# A minibinder interface on the globin Glb1-1

A target histidine, hydrogen-bonded to a histidine of the starting binder, marks this site on the anaerobic nitrite reductase Glb1-1 from fabids. The binder has 63 residues in three helices, the first of which makes most of the contacts. Every structure and binding outcome described here is a computational prediction, not a measurement.

Target sequence: MGTLDTKGFTEEQEALVVKSWNAMKKNSAELGLKLFLKIFEIAPSAQKLFSFLKDSKVPLEKNTKLKPHAMSVFLMTCESAVQLRKSGKVTVRESSLKKLGANHFKYGVVDEHFEVTKFALLETIKEAVPEMWSPAMKNAWGEAYDQLVNAIKSEMKPSS

Starting binder: NSSSESDQFAKAFFFHMMSLAILSGSKSKEEIREIGREMIRENFPDDAEELIKDFEEMLESYQ

Folding the sequences together gives this model.
């Protein structure tokens, strides 16, 4: 029995996220690459995370090392949003987030990191399933990501 | 130097992305450990000891 749903994420929004993810997940490798290319366009310094790109003579979109990493991150990002949004709310215990939050604090994760990822995610989904894209779909994925981020933010403090 | 600021931005992205990976539940802790270790050693060799320590503590603390 769910006595209370979190405001700002509805059963309709959850269904939109799940349906669109089911349509996209077979293309996760290509979508993951698109996600990172969009991140690098907005925030070029993020390329530092993949130092093997500095020495590569192939275009980013053809880099055989980048594509597997990007696929894994995109898949896990989308699945975390879907999994954590069961029954209209984040289901992860706050105690399980303590070290995640502490590292976000220690390494200076700020709103720009969250917003760059959010923008790249939404644009990637828009291009992946244009026939399903709508203001409602954008809001559903945005809210799913925002609530995940807010759960992490609640634990952003020095490690004790 | 701007490389120090670029390094800090990239490290922040690493921890954010790996936190999402941990939360996903779609890969085992051992798989995530190897991905994160490889990324740290390839991309932040001068700071690898500290980053691996923080990353693995984060990974092991999640239930």
């Amino acid at each position: 029995m769910g006595t209370l749903d979190t405001k700002g994420f509805t059963e309709e929004q959850e269904a939109l996220v799940v349906k669109s993810w089911n349509a996209m997940k077979k293309n996760s490798a290509e979508l993951g690459l698109k996600l990172f290319l969009k991140i690098f366009e907005i925030a070029p310094s993020a390329q530092k995370l993949f130092s093997f790109l500095k020495d590569s003579k192939v275009p980013l979109e053809k880099n055989t090392k980048l594509k597997p990493h990007a696929m894994s991150v995109f898949l896990m990002t989308c699945e975390s949003a879907v999994q954590l949004r069961k029954s209209g709310k984040v289901t992860v215990r706050e105690s399980s987030l303590k070290k995640l939050g502490a590292n976000h604090f220690k390494y200076g994760v700020v709103d720009e990191h969250f917003e760059v990822t959010k923008f790249a995610l939404l644009e990637t989904i828009k291009e992946a399933v244009p026939e399903m894209w709508s203001p409602a779909m954008k809001n559903a994925w945005g809210e799913a990501y925002d609530q995940l981020v807010n759960a992490i933010k609640s634990e952003m403090k020095p490690s004790s | 130097n701007s490389s120090s600021e670029s390094d800090q931005f990239a490290k922040a992205f690493f921890f954010h992305m790996m936190s999402l990976a941990i939360l996903s539940g779609s890969k085992s802790k051992e798989e995530i450990r190897e991905i994160g270790r490889e990324m740290i050693r390839e991309n932040f060799p001068d700071d690898a000891e500290e980053l691996i320590k923080d990353f693995e503590e984060m990974l092991e603390s999640y239930q």

All mutations are in the binder. Each mutant is made from, and compared with, the best design so far, called the parent.

## The first helix and the surface around target His113

The first mutant combines Phe9Leu and Asp54Asn. Phe9 rests against target Ala43, Ser45, Glu112 and His113, while Asp54 forms a salt bridge with target Lys106 and a hydrogen bond with Tyr107. The predicted effect is strongly negative, and no reliable complex emerges. Loss of the aromatic ring, the charge or both could be responsible.

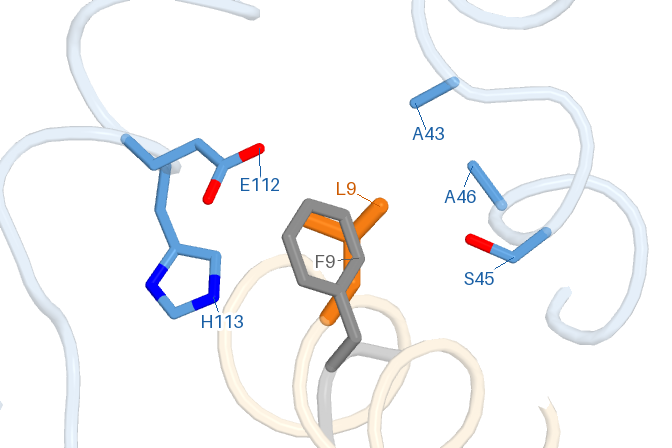
Phe9Leu near target Ala43, Ser45, Glu112 and His113, with the old side chain gray, the new one orange and target residues blue. Throughout, dashed lines are the polar contacts of just the one model drawn; the text goes by what most predictions agree on, which may be fewer bonds.

Phe13Met, Ala21Tyr and Ser26Met come next. Phe13 lies among target Ile39, Ala46, His113 and Val116, Ala21 touches target Met76, and Ser26 hydrogen-bonds to target Glu79. This mutant ranks far worse. Its placement on the target is uncertain, so no contacts identify which mutation is at fault.

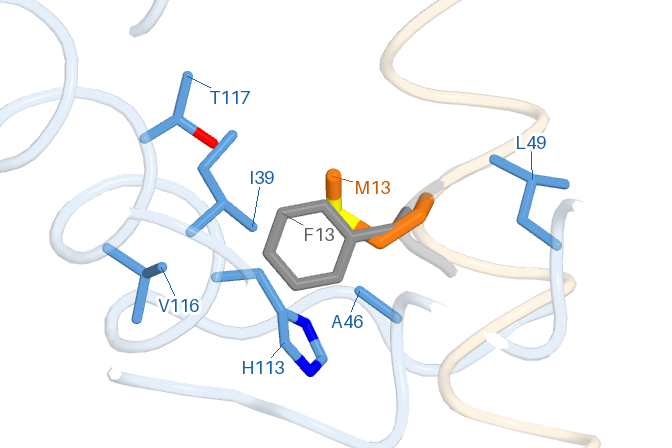
Phe13Met with target Ile39, Ala46, Leu49, His113 and Val116.

Lys11Arg, Ala12Leu and Glu42Leu alter a lysine that grazes target Tyr107, an alanine set against target Val109 and His113, and a second-helix residue with a backbone hydrogen bond to target Ser51. The combination is predicted to be very harmful. No dependable binding mode is found, possibly because leucine needs more room than position 12 offers.

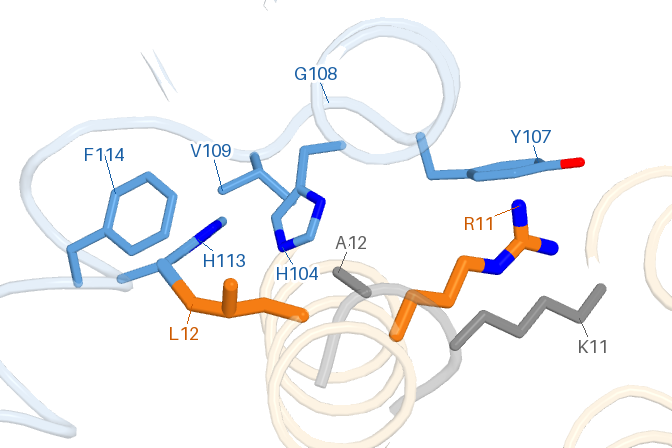
Ala12Leu and Lys11Arg beside target Tyr107, Val109 and His113.

Ala10Glu, Phe13Ala and Ser19Gly all fall in the first helix. Ala10 contacts target Lys48 and Leu49, Phe13 reaches target Ile39 and Val116, and Ser19 meets target Leu100. The mutant ranks far below the parent and has no credible docked structure. Alanine removes most of a hydrophobic side chain and glycine tends to destabilize helices, so either may contribute.

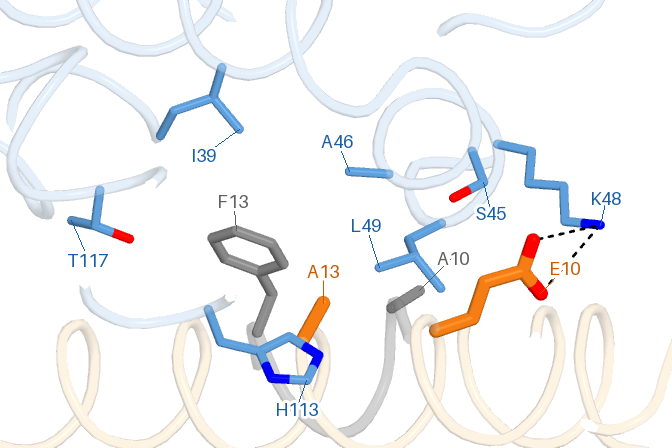
Phe13Ala and Ala10Glu with target Ile39, Ala46, Lys48, Leu49 and His113.

Ser6Asp, Phe9Trp and Ser61Asp span both ends of the binder. Ser6 only brushes target Ser45 and Lys48, Phe9 sits by target Glu112 and His113, and Ser61 touches target Lys99. The predicted effect is positive, and this mutant becomes the parent. Asp6 hydrogen-bonds to target Ser45. Trp9 keeps the old contacts, reaches target Ala46 and adds a hydrogen bond to Glu112. Asp61 gains a hydrogen bond to target Ser95 and a salt bridge with Lys99. The added polar pairings plausibly explain the gain, although their shares cannot be separated.

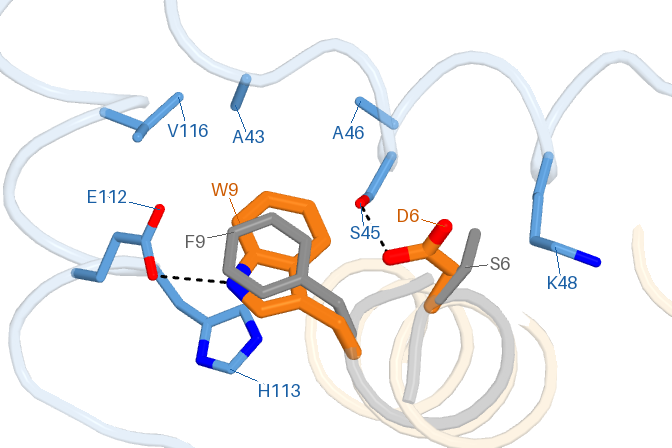
Phe9Trp and Ser6Asp with target Ser45, Ala46, Lys48, Glu112 and His113.

## The surfaces near target Ser51 and Ser72

Gln8Val is paired with Asn43Lys. Gln8 hydrogen-bonds to the backbone of target Tyr107, and the binder's Asn43 bonds to the backbone of target Leu49, Phe50 and Ser51. Together the mutations are predicted to be very harmful. Val8 loses its hydrogen bond. Lys43 still bonds to target Ser51 and makes a backbone bond with Lys48, but the original network is gone. A short amide, able to both donate and accept hydrogen bonds, probably suits this exposed backbone better.

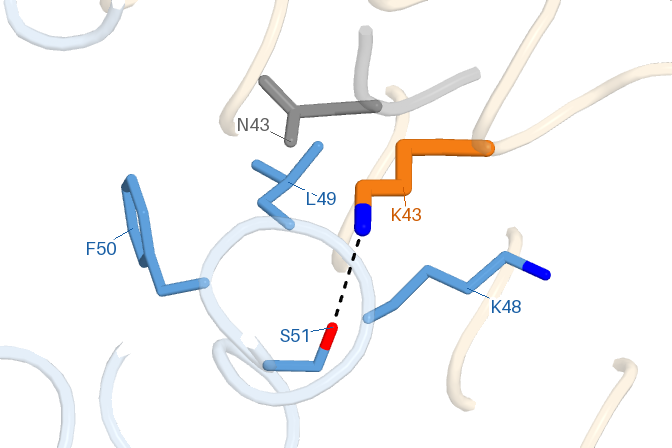
Asn43Lys alongside target Lys48, Leu49, Phe50 and Ser51.

Ala21Tyr returns, now with Leu51Met. Ala21 touches only target Met76, and Leu51, in the third helix, leans on target Tyr107. The mutant ranks far better and is adopted as the parent. Tyr21 spreads over target Ser72, Val73 and Met76, hydrogen-bonding to Ser72 and the backbone of Val73, whereas Met51 hardly reaches the target. These contacts suggest that the tyrosine supplies most of the gain, though it is not tested alone. Its earlier poor showing evidently depended on the accompanying mutations or the parent.

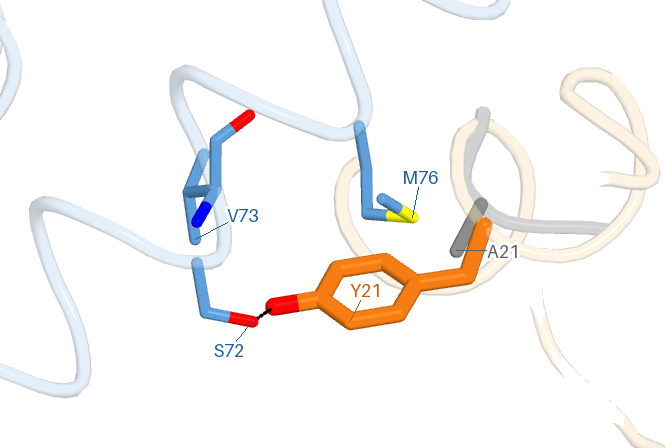
Ala21Tyr against target Ser72, Val73 and Met76.

## The central groove and its borders

Ala12Tyr and Asp54Val affect two neighbors of target Tyr107. Ala12 also contacts target Val109 and His113, and Asp54 holds the salt bridge to target Lys106. The predicted effect is strongly negative, with no trustworthy arrangement of the two chains. Crowding at position 12 and loss of charge at 54 would each fit the earlier results at those positions.

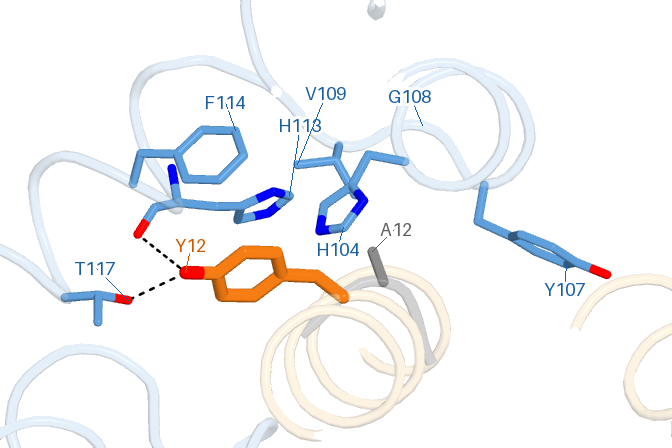
Ala12Tyr among target His104, Tyr107, Val109 and His113.

In the mutant carrying Phe14Val and Ile22Trp, the original residues contact target Leu49 and Leu100, respectively. It ranks much worse, and its binding mode is unresolved. Valine may cover the first leucine poorly, or tryptophan may be too bulky beside the second.

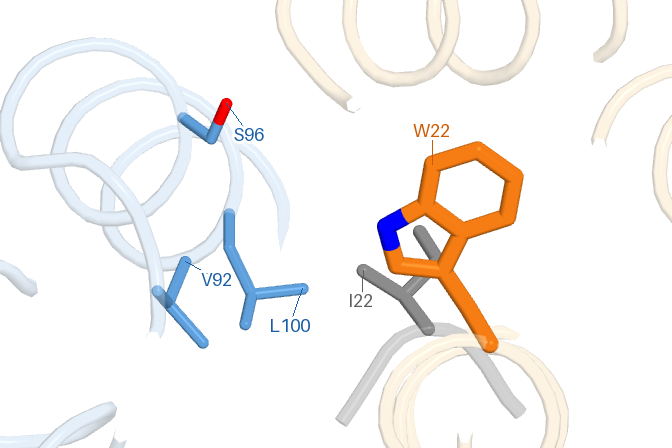
Ile22Trp near target Val92, Ser96 and Leu100.

Tyr21Lys and Asn43His replace the ring lying over target Ser72, Val73 and Met76 and the amide bonded to target Leu49 and Ser51. The pair is predicted to be highly harmful. Lys21 barely reaches Ser72. His43 keeps the bond to the Leu49 backbone and touches target Phe52, but loses Ser51. Thinner packing and lost hydrogen bonds at the two sites likely account for the drop.

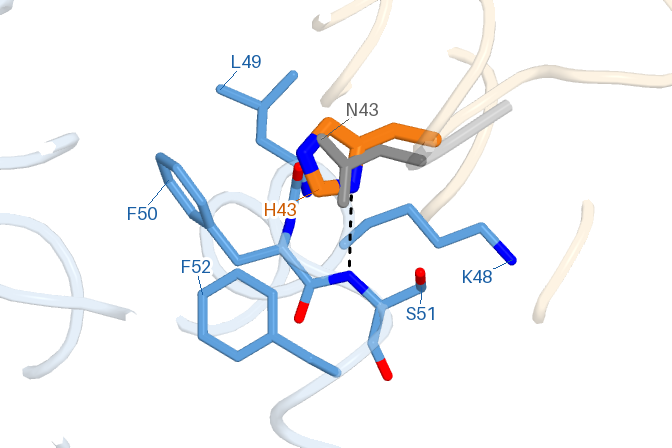
Asn43His with target Leu49, Phe50, Ser51 and Phe52.

Phe15Trp and Tyr62Leu change a ring lying on target Asn103 and Tyr107 and a residue that skims target Ser96. This mutant falls far below the parent in rank. Trp15 adds contact with target His104, and Leu62 remains peripheral. Elsewhere, the binder's Trp9 loses hydrogen bonds to target Glu112 and His113, suggesting that the larger ring at 15 may shift the helix.

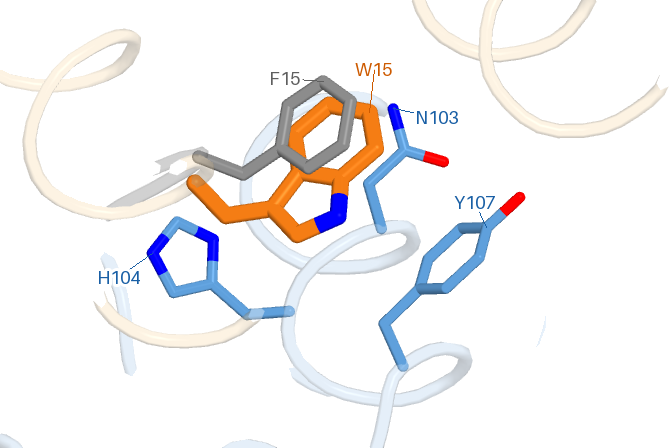
Phe15Trp beside target Asn103, His104 and Tyr107.

Leu20Val and Ser26Asp act on the far end of the first helix and the following loop. Leu20 contacts target Thr77 and Tyr145, and Ser26 hydrogen-bonds to target Glu79. The predicted effect is large and negative. Val20 touches target Met76 and Thr77 but no longer Tyr145, while Asp26 brings a negative charge close to Glu79. Shallower packing and charge repulsion are both plausible causes.

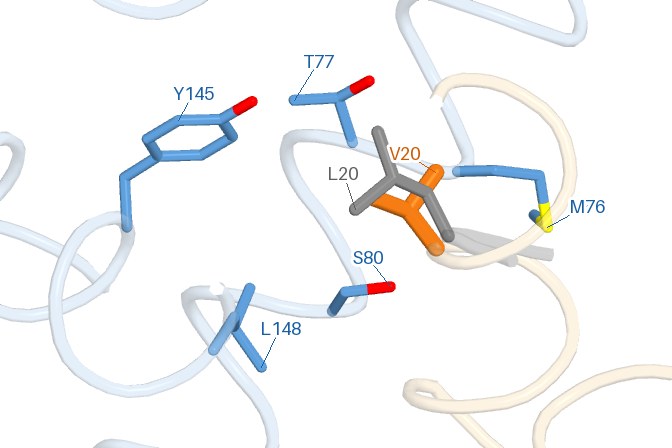
Leu20Val with target Met76, Thr77, Tyr145 and Leu148.

Gln8Lys accompanies another use of Phe13Met. In this parent, Gln8 scarcely touches target Tyr107, and Phe13 contacts target Ile39, Ala46, Leu49 and His113. The mutations are predicted to be helpful, and both are carried forward. Lys8 stays marginal, and Met13 keeps only Leu49 and His113. The binder's Tyr21 gains a bond to the backbone of target Ser72, but Ser26 loses its hydrogen bond and Asp61 its salt bridge. The contacts do not clearly explain the improvement, though methionine is evidently acceptable at 13 in this background.

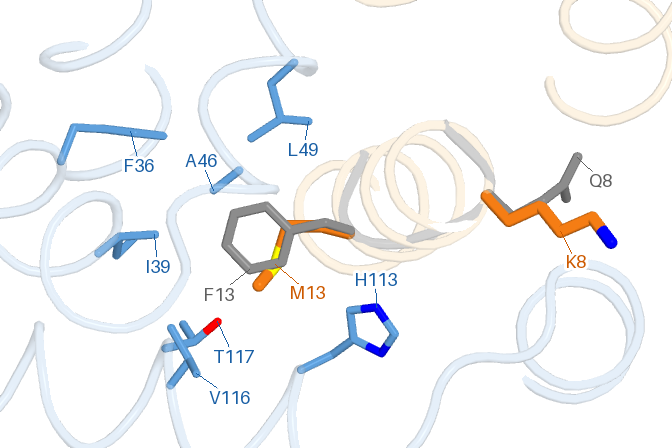
Phe13Met and Gln8Lys, with target Ile39, Ala46, Leu49 and His113.

## The rim near target Lys48, Met76 and Lys99

Asp6Tyr, Phe15Met and Asp61Glu are made together. Asp6 and Asp61 hydrogen-bond to target Ser45 and Ser95, respectively, and Phe15 lies on target Asn103 and Tyr107. The mutant ranks far worse. Tyr6 and Met15 keep the same neighbors and Glu61 makes a backbone bond with target Ser96, but the bonds to Ser45 and Ser95 disappear. Short carboxylates may fit these serines particularly well.

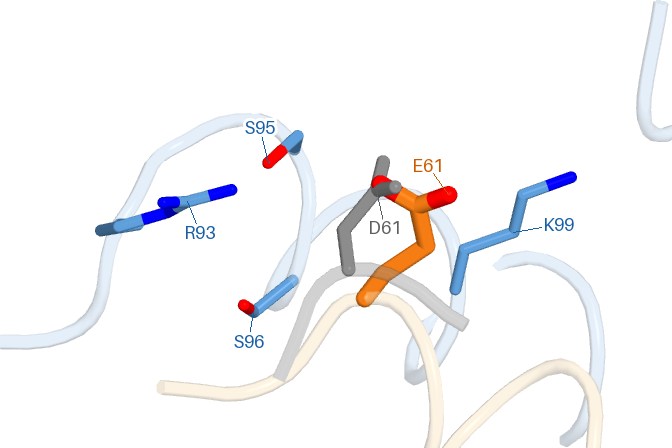
Asp61Glu near target Arg93, Ser95, Ser96 and Lys99.

Phe15Glu, Lys27Tyr and Met58Tyr remove side chains that rest, respectively, on target Asn103 and Tyr107, on Met76, and on Leu100 and Asn103. A strongly negative effect is predicted. Glu15 keeps its neighbors, Tyr27 moves to target Pro68, and Tyr58 leaves Asn103 for target Ser96 and Lys99. Placing a charge where a ring was packed may be costly, and the binder's Asp6 and Ala10 also lose contact with target Lys48.

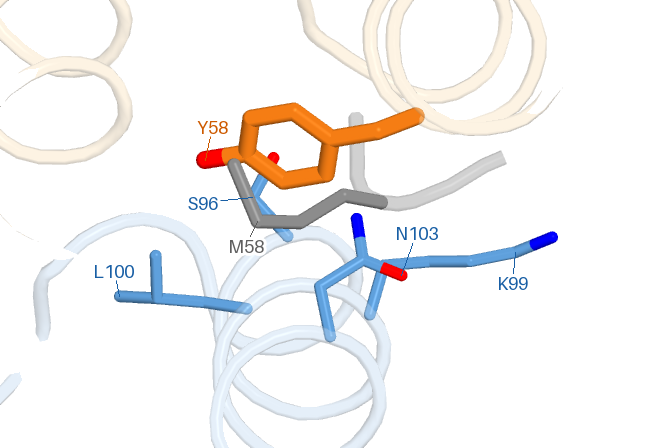
Met58Tyr with target Ser96, Lys99, Leu100 and Asn103.

Lys8Arg and Lys27Ala replace one lysine that grazes target Tyr107 and another that lies against target Met76. The pair is predicted to be very harmful. Neither new residue holds a steady contact, and the binder's Asp7 loses its salt bridge to target Lys48. The long lysine chain may provide useful cover for Met76, but these modest changes only partly explain so large a drop.

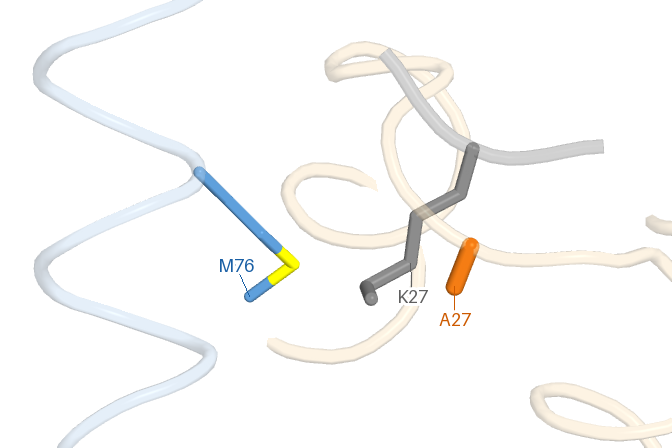
Lys27Ala beside target Met76.

## The assembled interface

The best design overall is the mutant that introduced Gln8Lys with Phe13Met. It also carries Ser6Asp, Phe9Trp, Ala21Tyr, Leu51Met and Ser61Asp. It ranks far better than the starting binder, and its interface is predicted with confidence.

Final binder: NSSSEDDKWAKAMFFHMMSLYILSGSKSKEEIREIGREMIRENFPDDAEEMIKDFEEMLEDYQ

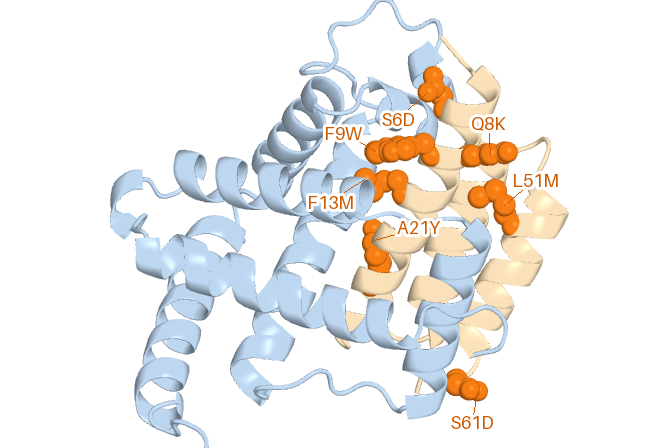
The final complex, with the target pale blue, the binder pale orange and side chains that differ from the start shown as orange spheres.

The predictions favor a largely hydrophobic first helix with hydrogen-bonding aromatic residues along it: Trp9 at target Glu112 and His113, and Tyr21 at target Ser72, Val73 and Met76. Between them, the binder's His16, never mutated here, bonds to target His104 and Tyr145. The favored packing uses a small residue at binder position 12, methionine at 13, phenylalanine at 15 and leucine at 20.

At the edges, the predictions favor the binder's Asn43 against the backbone of target Leu49 and Ser51, and its Lys27 over target Met76. Binder aspartates at 6 and 61 meet target Ser45 and Ser95, and those at 7 and 54 pair with target Lys48 and Lys106.

The features to avoid, inferred from combined mutations, are bulk at binder positions 12 and 22, smaller side chains at 9, 14, 20 and 21, replacement of Phe15 or Asn43, loss of the charge at 54, and an acid facing target Glu79.